Scientist: How does a binder grip a site where aromatic rings sit among histidines, glutamines and charged side chains? It has to cover the greasy parts without stranding the polar ones. Our target is a DUF2218 domain-containing protein from Thiopseudomonas alkaliphila.

The target sequence: MQQLIGQVTTENPQRLAKRLAKHWAHKFPVTEDEQQISIELTDFGRCVMCYQANGLLLQLSASAEQLAQLKQVVVDHLLRMASKETLEFSWQTAE

The starting binder, a nanobody: EVQLLESGGGEVQPGGSLRLSCAASGFTVSDYFISWYRQAPGKQREWVSHIETDGSTGYAESVKGRFTISRDNAKNTLYLQMSSLRAEDTAVYYCARLREDDGDLSRVWGQGTLVTVKP

Folding the sequences together gives this model.
Amino acid sequence: MQQLIGQVTTENPQRLAKRLAKHWAHKFPVTEDEQQISIELTDFGRCVMCYQANGLLLQLSASAEQLAQLKQVVVDHLLRMASKETLEFSWQTAE
Amino acid sequence: EVQLLESGGGEVQPGGSLRLSCAASGFTVSDYFISWYRQAPGKQREWVSHIETDGSTGYAESVKGRFTISRDNAKNTLYLQMSSLRAEDTAVYYCARLREDDGDLSRVWGQGTLVTVKP
Repeated sequence: MQQLIGQVTTENPQRLAKRLAKHWAHKFPVTEDEQQISIELTDFGRCVMCYQANGLLLQLSASAEQLAQLKQVVVDHLLRMASKETLEFSWQTAE
Repeated sequence: EVQLLESGGGEVQPGGSLRLSCAASGFTVSDYFISWYRQAPGKQREWVSHIETDGSTGYAESVKGRFTISRDNAKNTLYLQMSSLRAEDTAVYYCARLREDDGDLSRVWGQGTLVTVKP
């Protein structure tokens, strides 16, 4: 298992994260508290969205073979959940 | 309806080259993360390569430097250029996209194209 850490800038981080969680909740276990939402994406890995003042800290965990697809899946879905808001993503470089 | 159709497989000698095509219909290839997979007889399907919406690419370690994924948006088609082929590259090759509807993350697969590397 490897981890990829990123951030997304959004005007309403809780709303964005909860929309994504609701979208996947019928298929995947979702855990949430006041600080974060965690989604277990069976066959892919785990997506944790931690609330920050102006966005979300994204913690993605998957096998080395699947991490790039998990990242793209999460990015694509967050873009869809944001509707017309422009999201900006930044990612830590894997070593 | 979303469909993927692979072609370009065949027999080749070790060290040879082939270019596989994946013709897409029902969606625009540049809007999706699309992957190549392969399945050798008696083995599980394994990831080979992918291309992201922004054009970024990734490769399995076993094919790095030998395979190149690309796309032609005017033809709505992906390609996998394979070179320096080895016997272990013998497999049915598939392109795949996630369904991504209703929270469904299962894959849409093509029918596959057979690549045989014979000594």

Colleague: The structures and binding outcomes here are all computed estimates, and none has been measured. Numbering runs sequentially along each chain, without an antibody scheme. Each round edits the incumbent, the best design so far.

Scientist: Take tryptophan in place of Glu100, in the binder's CDR3 loop. The glutamate forms a salt bridge with target Arg80 but lies near the like charge of target Asp76. What is the predicted consequence?

Colleague: Decline. The variant has no reliable modelled pose. Losing the salt bridge and accommodating a bulky ring may outweigh any relief from charge repulsion.

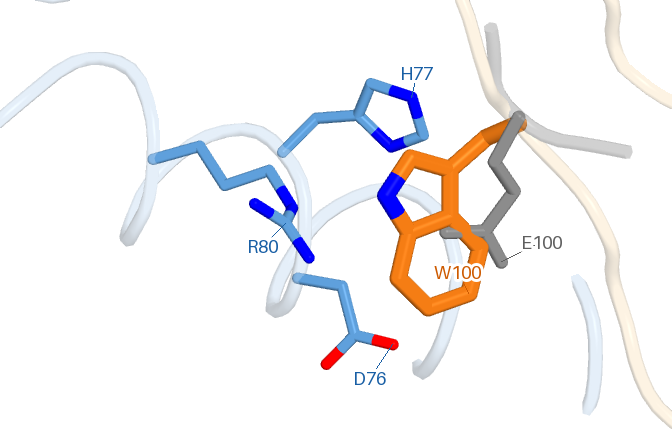
Tryptophan in place of binder Glu100 near target Asp76, His77 and Arg80, with the old side chain gray, the new one orange and target residues blue. Dashes in these pictures mark polar contacts in a single prediction; only those that persist from model to model count as bonds in the text.

Scientist: If you tried glutamine in place of Arg99, a CDR3 residue with no steady target contact, what would you anticipate?

Colleague: An improvement in predicted binding, so this becomes the incumbent. Gln99 makes no steady contact either, but binder Glu100 gains packing and a hydrogen bond with target His23, and binder Tyr37 bonds to target Gln69. Binder Leu105 loses target Val73. The benefit seems indirect, perhaps through how the loop settles.

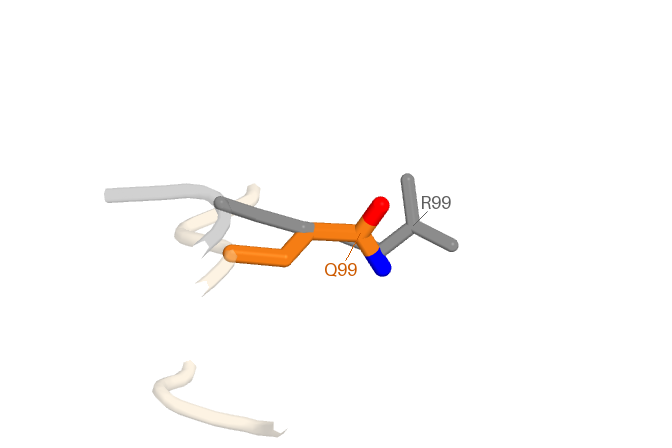
Glutamine in place of binder Arg99, with no target residue close enough to draw.

Scientist: Suppose the incumbent acquires glutamine in place of Glu52 in CDR2, plus aspartate in place of both Leu98 and Gly103 and tryptophan in place of Leu105 in CDR3. Glu52 grazes target Gln72, and Gly103 skims target His23, Trp24, Lys27 and Phe28. Leu98 rests against target Phe44, Gln69 and Val73, and Leu105 against target Trp24, Phe28 and Phe44. Which way does binding move?

Colleague: Far downward, the prediction says, with no dependable pose. Burying charge or crowding the aromatic patch could be responsible, but the four edits can't be separated.

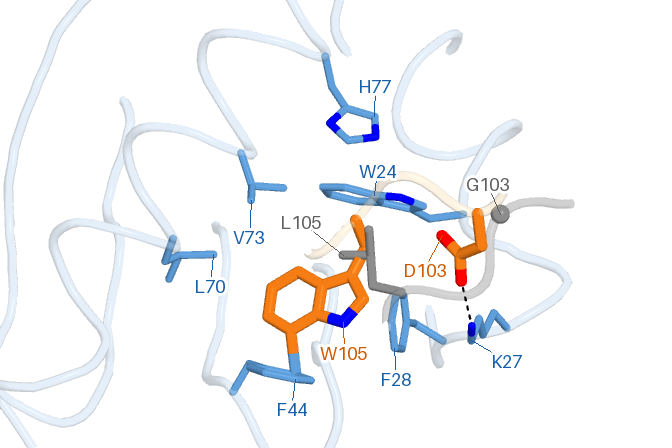
Tryptophan in place of binder Leu105 and aspartate in place of Gly103, near target Trp24, Lys27, Phe28 and Phe44.

Scientist: What is the verdict on just phenylalanine in place of Leu105, facing those same three target rings?

Colleague: A large predicted decline, again without a credible pose. Phenylalanine is hydrophobic too, so I suspect shape matters: a branched leucine may fit between the rings where a larger, flat side chain cannot.

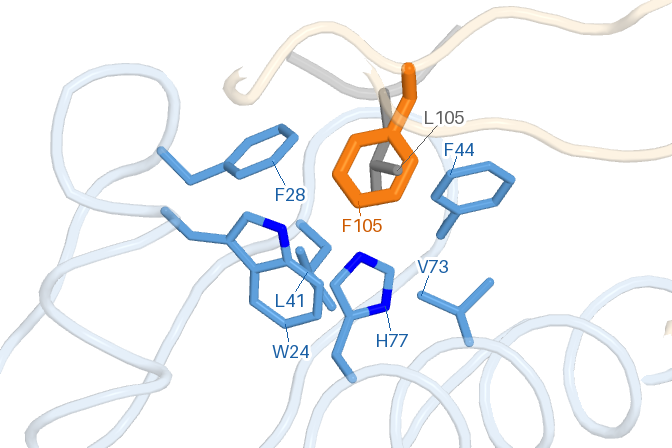
Phenylalanine in place of binder Leu105, near target Trp24, Phe28, Leu41 and Phe44.

Scientist: In CDR3, Arg107 lies against target Phe44 and hydrogen-bonds to target Gln69. What would you anticipate from tyrosine in its place?

Colleague: Essentially no change in predicted binding, so the incumbent stays. Tyr107 contacts target Phe44 and hydrogen-bonds to target Gln66 and Gln69, while binder Tyr37 loses its bond to Gln69. Gains and losses may cancel.

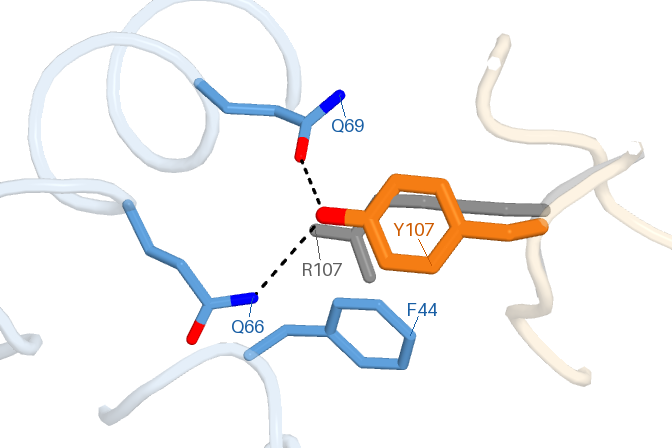
Tyrosine in place of binder Arg107, near target Phe44, Gln66 and Gln69.

Scientist: If the incumbent takes proline in place of Asp104, a CDR3 residue resting against target Lys27, where does binding go?

Colleague: Most likely steeply downward, and no trustworthy pose emerges. Proline removes a negative charge beside the lysine and restricts the backbone, which might displace the binder's neighbouring Leu105.

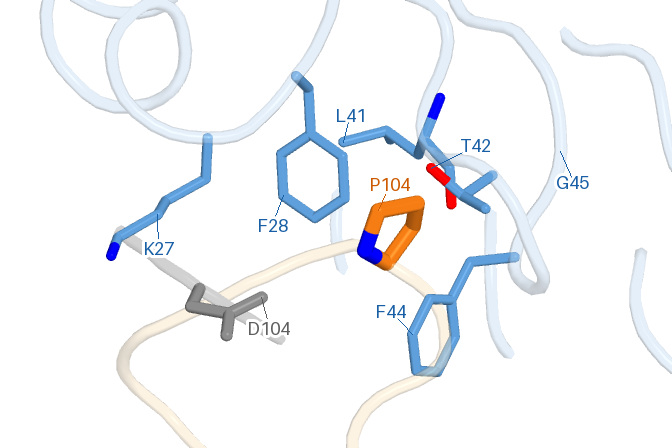
Proline in place of binder Asp104, laid onto the earlier pose near target Lys27, Phe28 and Phe44.

Scientist: Give me a word for leucine in place of Glu52, the CDR2 residue that only brushes target Gln72.

Colleague: Decline, as modelled. Leucine does settle against Gln72, so the contacts don't explain the result. Closer packing alone needn't make a better design.

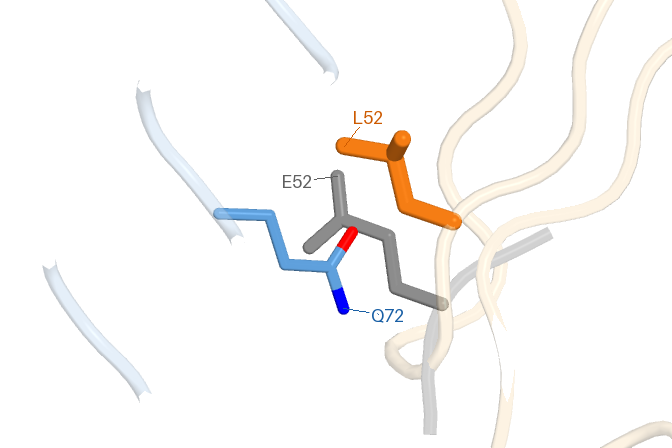
Leucine in place of binder Glu52, beside target Gln72.

Scientist: What would you expect from leucine in place of Arg107, given the arginine's contacts with target Phe44 and Gln69?

Colleague: About the same computed binding, and arginine stays. Leucine merely grazes Gln69, and binder Tyr37 and Leu98 lose their contacts with that glutamine. Together with the tyrosine result, this suggests that binder position 107 is tolerant.

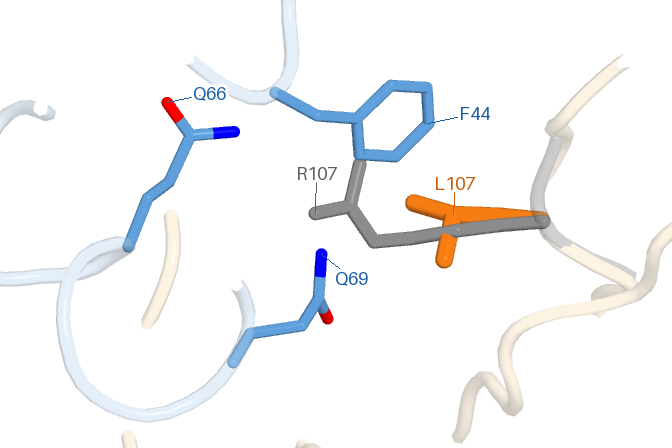
Leucine in place of binder Arg107, near target Phe44, Gln66 and Gln69.

Scientist: In CDR1, Phe33 leans on the target helix at Ala68, Gln69 and Gln72. With leucine in its place, which direction does binding move?

Colleague: Upward, most likely, and this is the new incumbent. Leu33 keeps target Ala68 and Gln69. Binder Tyr37 and Arg107 lose their hydrogen bonds to Gln69, and binder Leu105 loses target Trp24. Those losses don't explain a gain, though a smaller side chain may sit more comfortably against the helix.

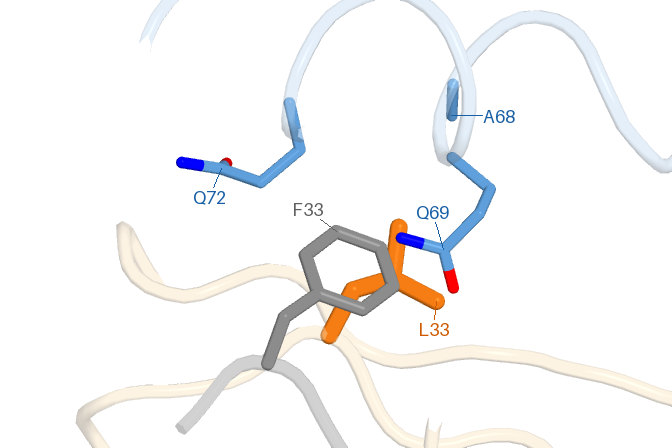
Leucine in place of binder Phe33, near target Ala68, Gln69 and Gln72.

Scientist: Now the binder takes serine in place of Thr53, leucine in place of Gly103, tyrosine in place of Leu105 and tryptophan in place of Arg107. Thr53, in CDR2, brushes target Gln72, and Gly103 still skims target His23, Trp24, Lys27 and Phe28. Leu105 contacts target Phe28 and Phe44, while Arg107 contacts Phe44 and bonds to target Gln66. The consequence, briefly?

Colleague: A large predicted decline, with no convincing placement of the binder. No single edit can be blamed, although a ring at binder position 105 is suspect after the phenylalanine result.

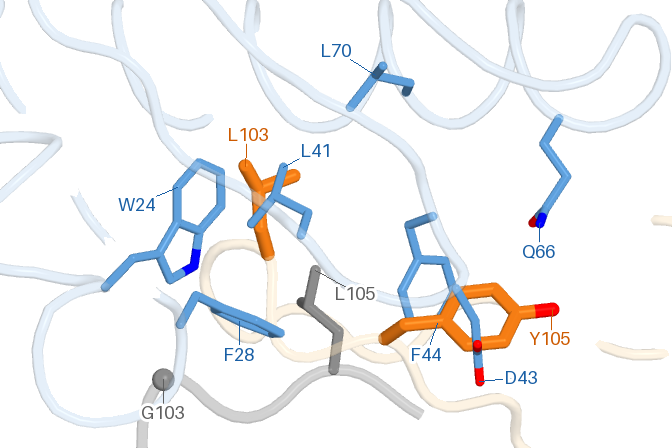
Tyrosine in place of binder Leu105 and leucine in place of Gly103, laid onto the earlier pose near target Trp24, Phe28 and Phe44.

Scientist: In this incumbent, Glu52 lightly touches target Ala68. What would you anticipate from leucine in its place here?

Colleague: A predicted decline again. Leu52 only skims target Ala68, Gln69 and Gln72. Binder Leu105 gains target Val73 and binder Arg107 pairs with target Asp43, but binder Leu33 loses Ala68, and binder Leu98 loses Gln69 and Val73. That shift in packing may be a poor trade in this setting.

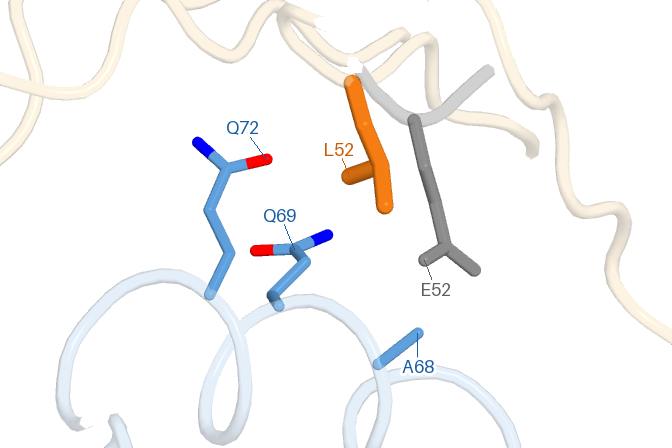
Leucine in place of binder Glu52, near target Ala68, Gln69 and Gln72.

Scientist: Suppose the binder acquires threonine in place of Ser56, proline in place of Leu98, aspartate in place of Glu100 and arginine in place of Asp101. Ser56 in CDR2 and Asp101 in CDR3 have no steady contacts. Leu98 touches target Phe44, Gln69 and Val73. Glu100 hydrogen-bonds to target His23, Trp24 and His77 and pairs with Arg80. Which way does binding go?

Colleague: Sharply downward, by prediction, leaving the pose uncertain. Proline could remove packing and distort CDR3, but the other edits may contribute.

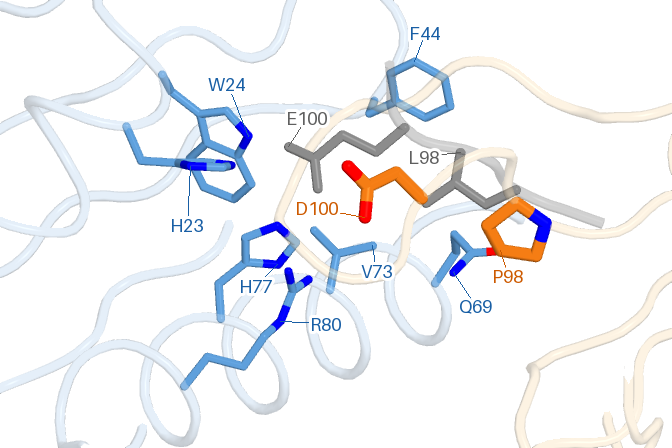
Aspartate in place of binder Glu100 and proline in place of Leu98, laid onto the earlier pose near target His23, Trp24, Phe44 and His77.

Scientist: How would you sum up leucine in place of Asp104, the binder residue against target Lys27?

Colleague: Decline, in the prediction. Leucine still rests against the lysine, which suggests that aspartate's negative charge supplies something contact alone does not.

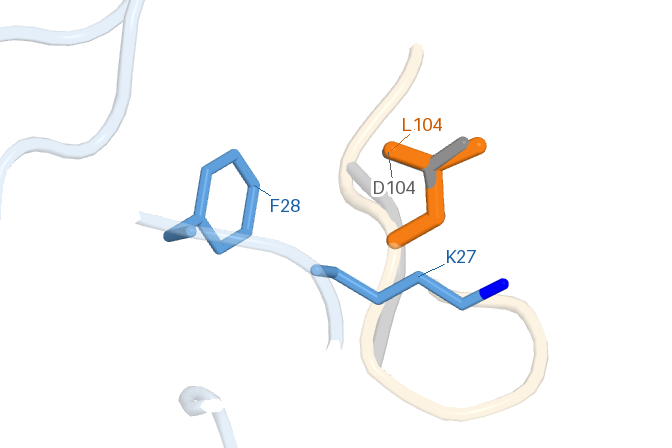
Leucine in place of binder Asp104, near target Lys27 and Phe28.

Scientist: What would you expect from only aspartate in place of Glu100, the binder's link to target His23, Trp24, His77 and Arg80?

Colleague: A large decline in modelled binding. Asp100 just grazes target Val73 and His77. Binder Glu52 gains a salt bridge to target Lys71, and binder Asp102 bonds to target His23 and Lys27, but binder Leu98, Asp104 and Leu105 each lose a packing contact. Aspartate is one carbon shorter, and in this background the interface seems to rearrange around it.

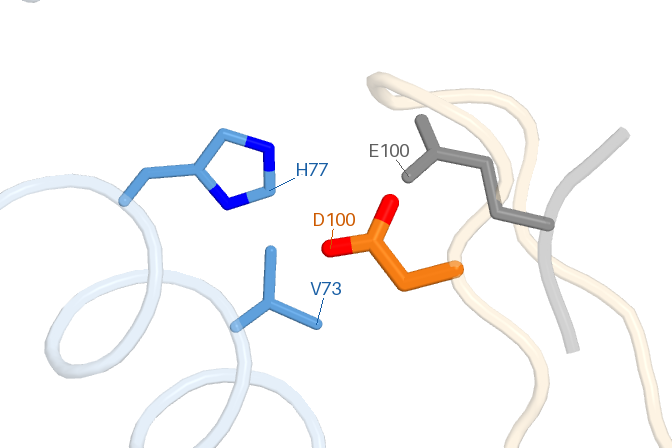
Aspartate in place of binder Glu100 near target Val73 and His77, with the old binder laid onto the new pose.

Scientist: Suppose the incumbent acquires leucine in place of Glu52, threonine in place of Ser56, aspartate in place of Glu100 and glutamate in place of Asp101. Glu52 brushes target Ala68, Glu100 holds that same polar network, and the other two lack steady contacts. Where does binding move?

Colleague: Upward, most likely, and all four edits carry forward. Asp100 now hydrogen-bonds to target His23, Trp24 and His77, without the Arg80 salt bridge. Leu52 grazes target Gln72, while Thr56 and Glu101 make no steady contact. Binder His50 gains a bond to target Gln69, and binder Thr53 gains packing and a backbone bond with Gln72. Binder Leu33 loses target Ala68, and binder Leu98 loses Gln69.

Leu52 and Asp100 are each unfavorable alone, so their effects appear to depend on their companions. Perhaps the loops resettle to bring the shorter acid within reach, but no one edit earns the credit.

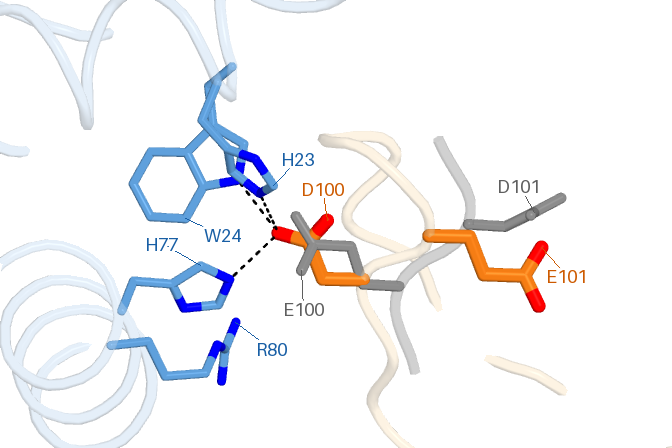
Aspartate in place of binder Glu100 and glutamate in place of Asp101, near target His23, Trp24, His77 and Arg80.

Scientist: Consider tryptophan in place of His50 in CDR2, with lysine in place of both Asp104 and Leu105 and isoleucine in place of Ser106 in CDR3. His50 bonds to target Gln69, and Asp104 forms a salt bridge with target Lys27. Leu105 has a backbone bond to Lys27 and contacts target Phe28, Phe44 and Val73, while Ser106 grazes Lys27 and Phe44. Your verdict?

Colleague: A large predicted decline, with no reliable pose. Plausibly the lysines repel target Lys27 and put charge into the hydrophobic patch, though the edits aren't isolated.

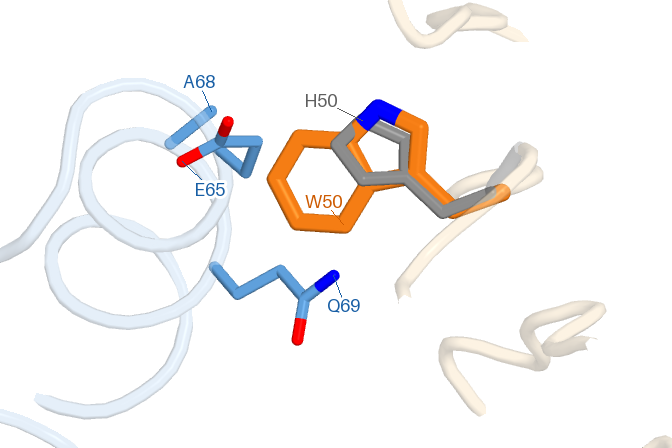
Tryptophan in place of binder His50, laid onto the earlier pose near target Glu65, Ala68 and Gln69.

Scientist: Which design comes out best overall?

Colleague: The one carrying Leu33, Leu52, Thr56, Gln99, Asp100 and Glu101. Its predicted binding is far better than the starting design's, with moderate confidence in the modelled interface.

Its sequence: EVQLLESGGGEVQPGGSLRLSCAASGFTVSDYLISWYRQAPGKQREWVSHILTDGTTGYAESVKGRFTISRDNAKNTLYLQMSSLRAEDTAVYYCARLQDEDGDLSRVWGQGTLVTVKP

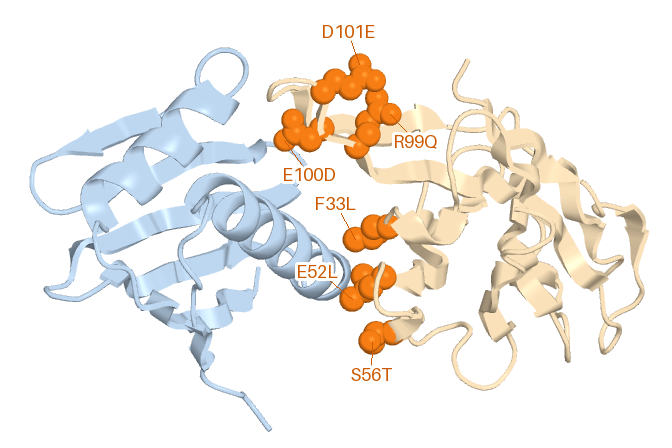
The whole final complex, with the target pale blue, the binder pale orange and side chains that differ from the start as orange spheres.

Scientist: So what does this target want from a binder?

Colleague: The predictions favor leucines at binder positions 98 and 105, covering the patch formed by target Phe28, Phe44 and Val73. The evidence is firmer for 105, since 98 changes only alongside other edits. They also favor two acids: Asp104 beside target Lys27, and one at 100 reaching target His23, Trp24 and His77. Glutamate serves there, while aspartate does so only with particular accompanying edits.

Along the target helix, they prefer leucine to phenylalanine at binder position 33. Binder His50 and Thr53 supply hydrogen bonds to target Gln69 and Gln72, and framework Trp47 rests against target Glu65. Binder position 107 accepts arginine, tyrosine or leucine, and glutamine is preferred to arginine at 99 despite making no steady contact.

They argue against a ring or a charge at binder position 105, tryptophan at 100, giving up the acid at 104, and proline at the two CDR3 positions where it is tried.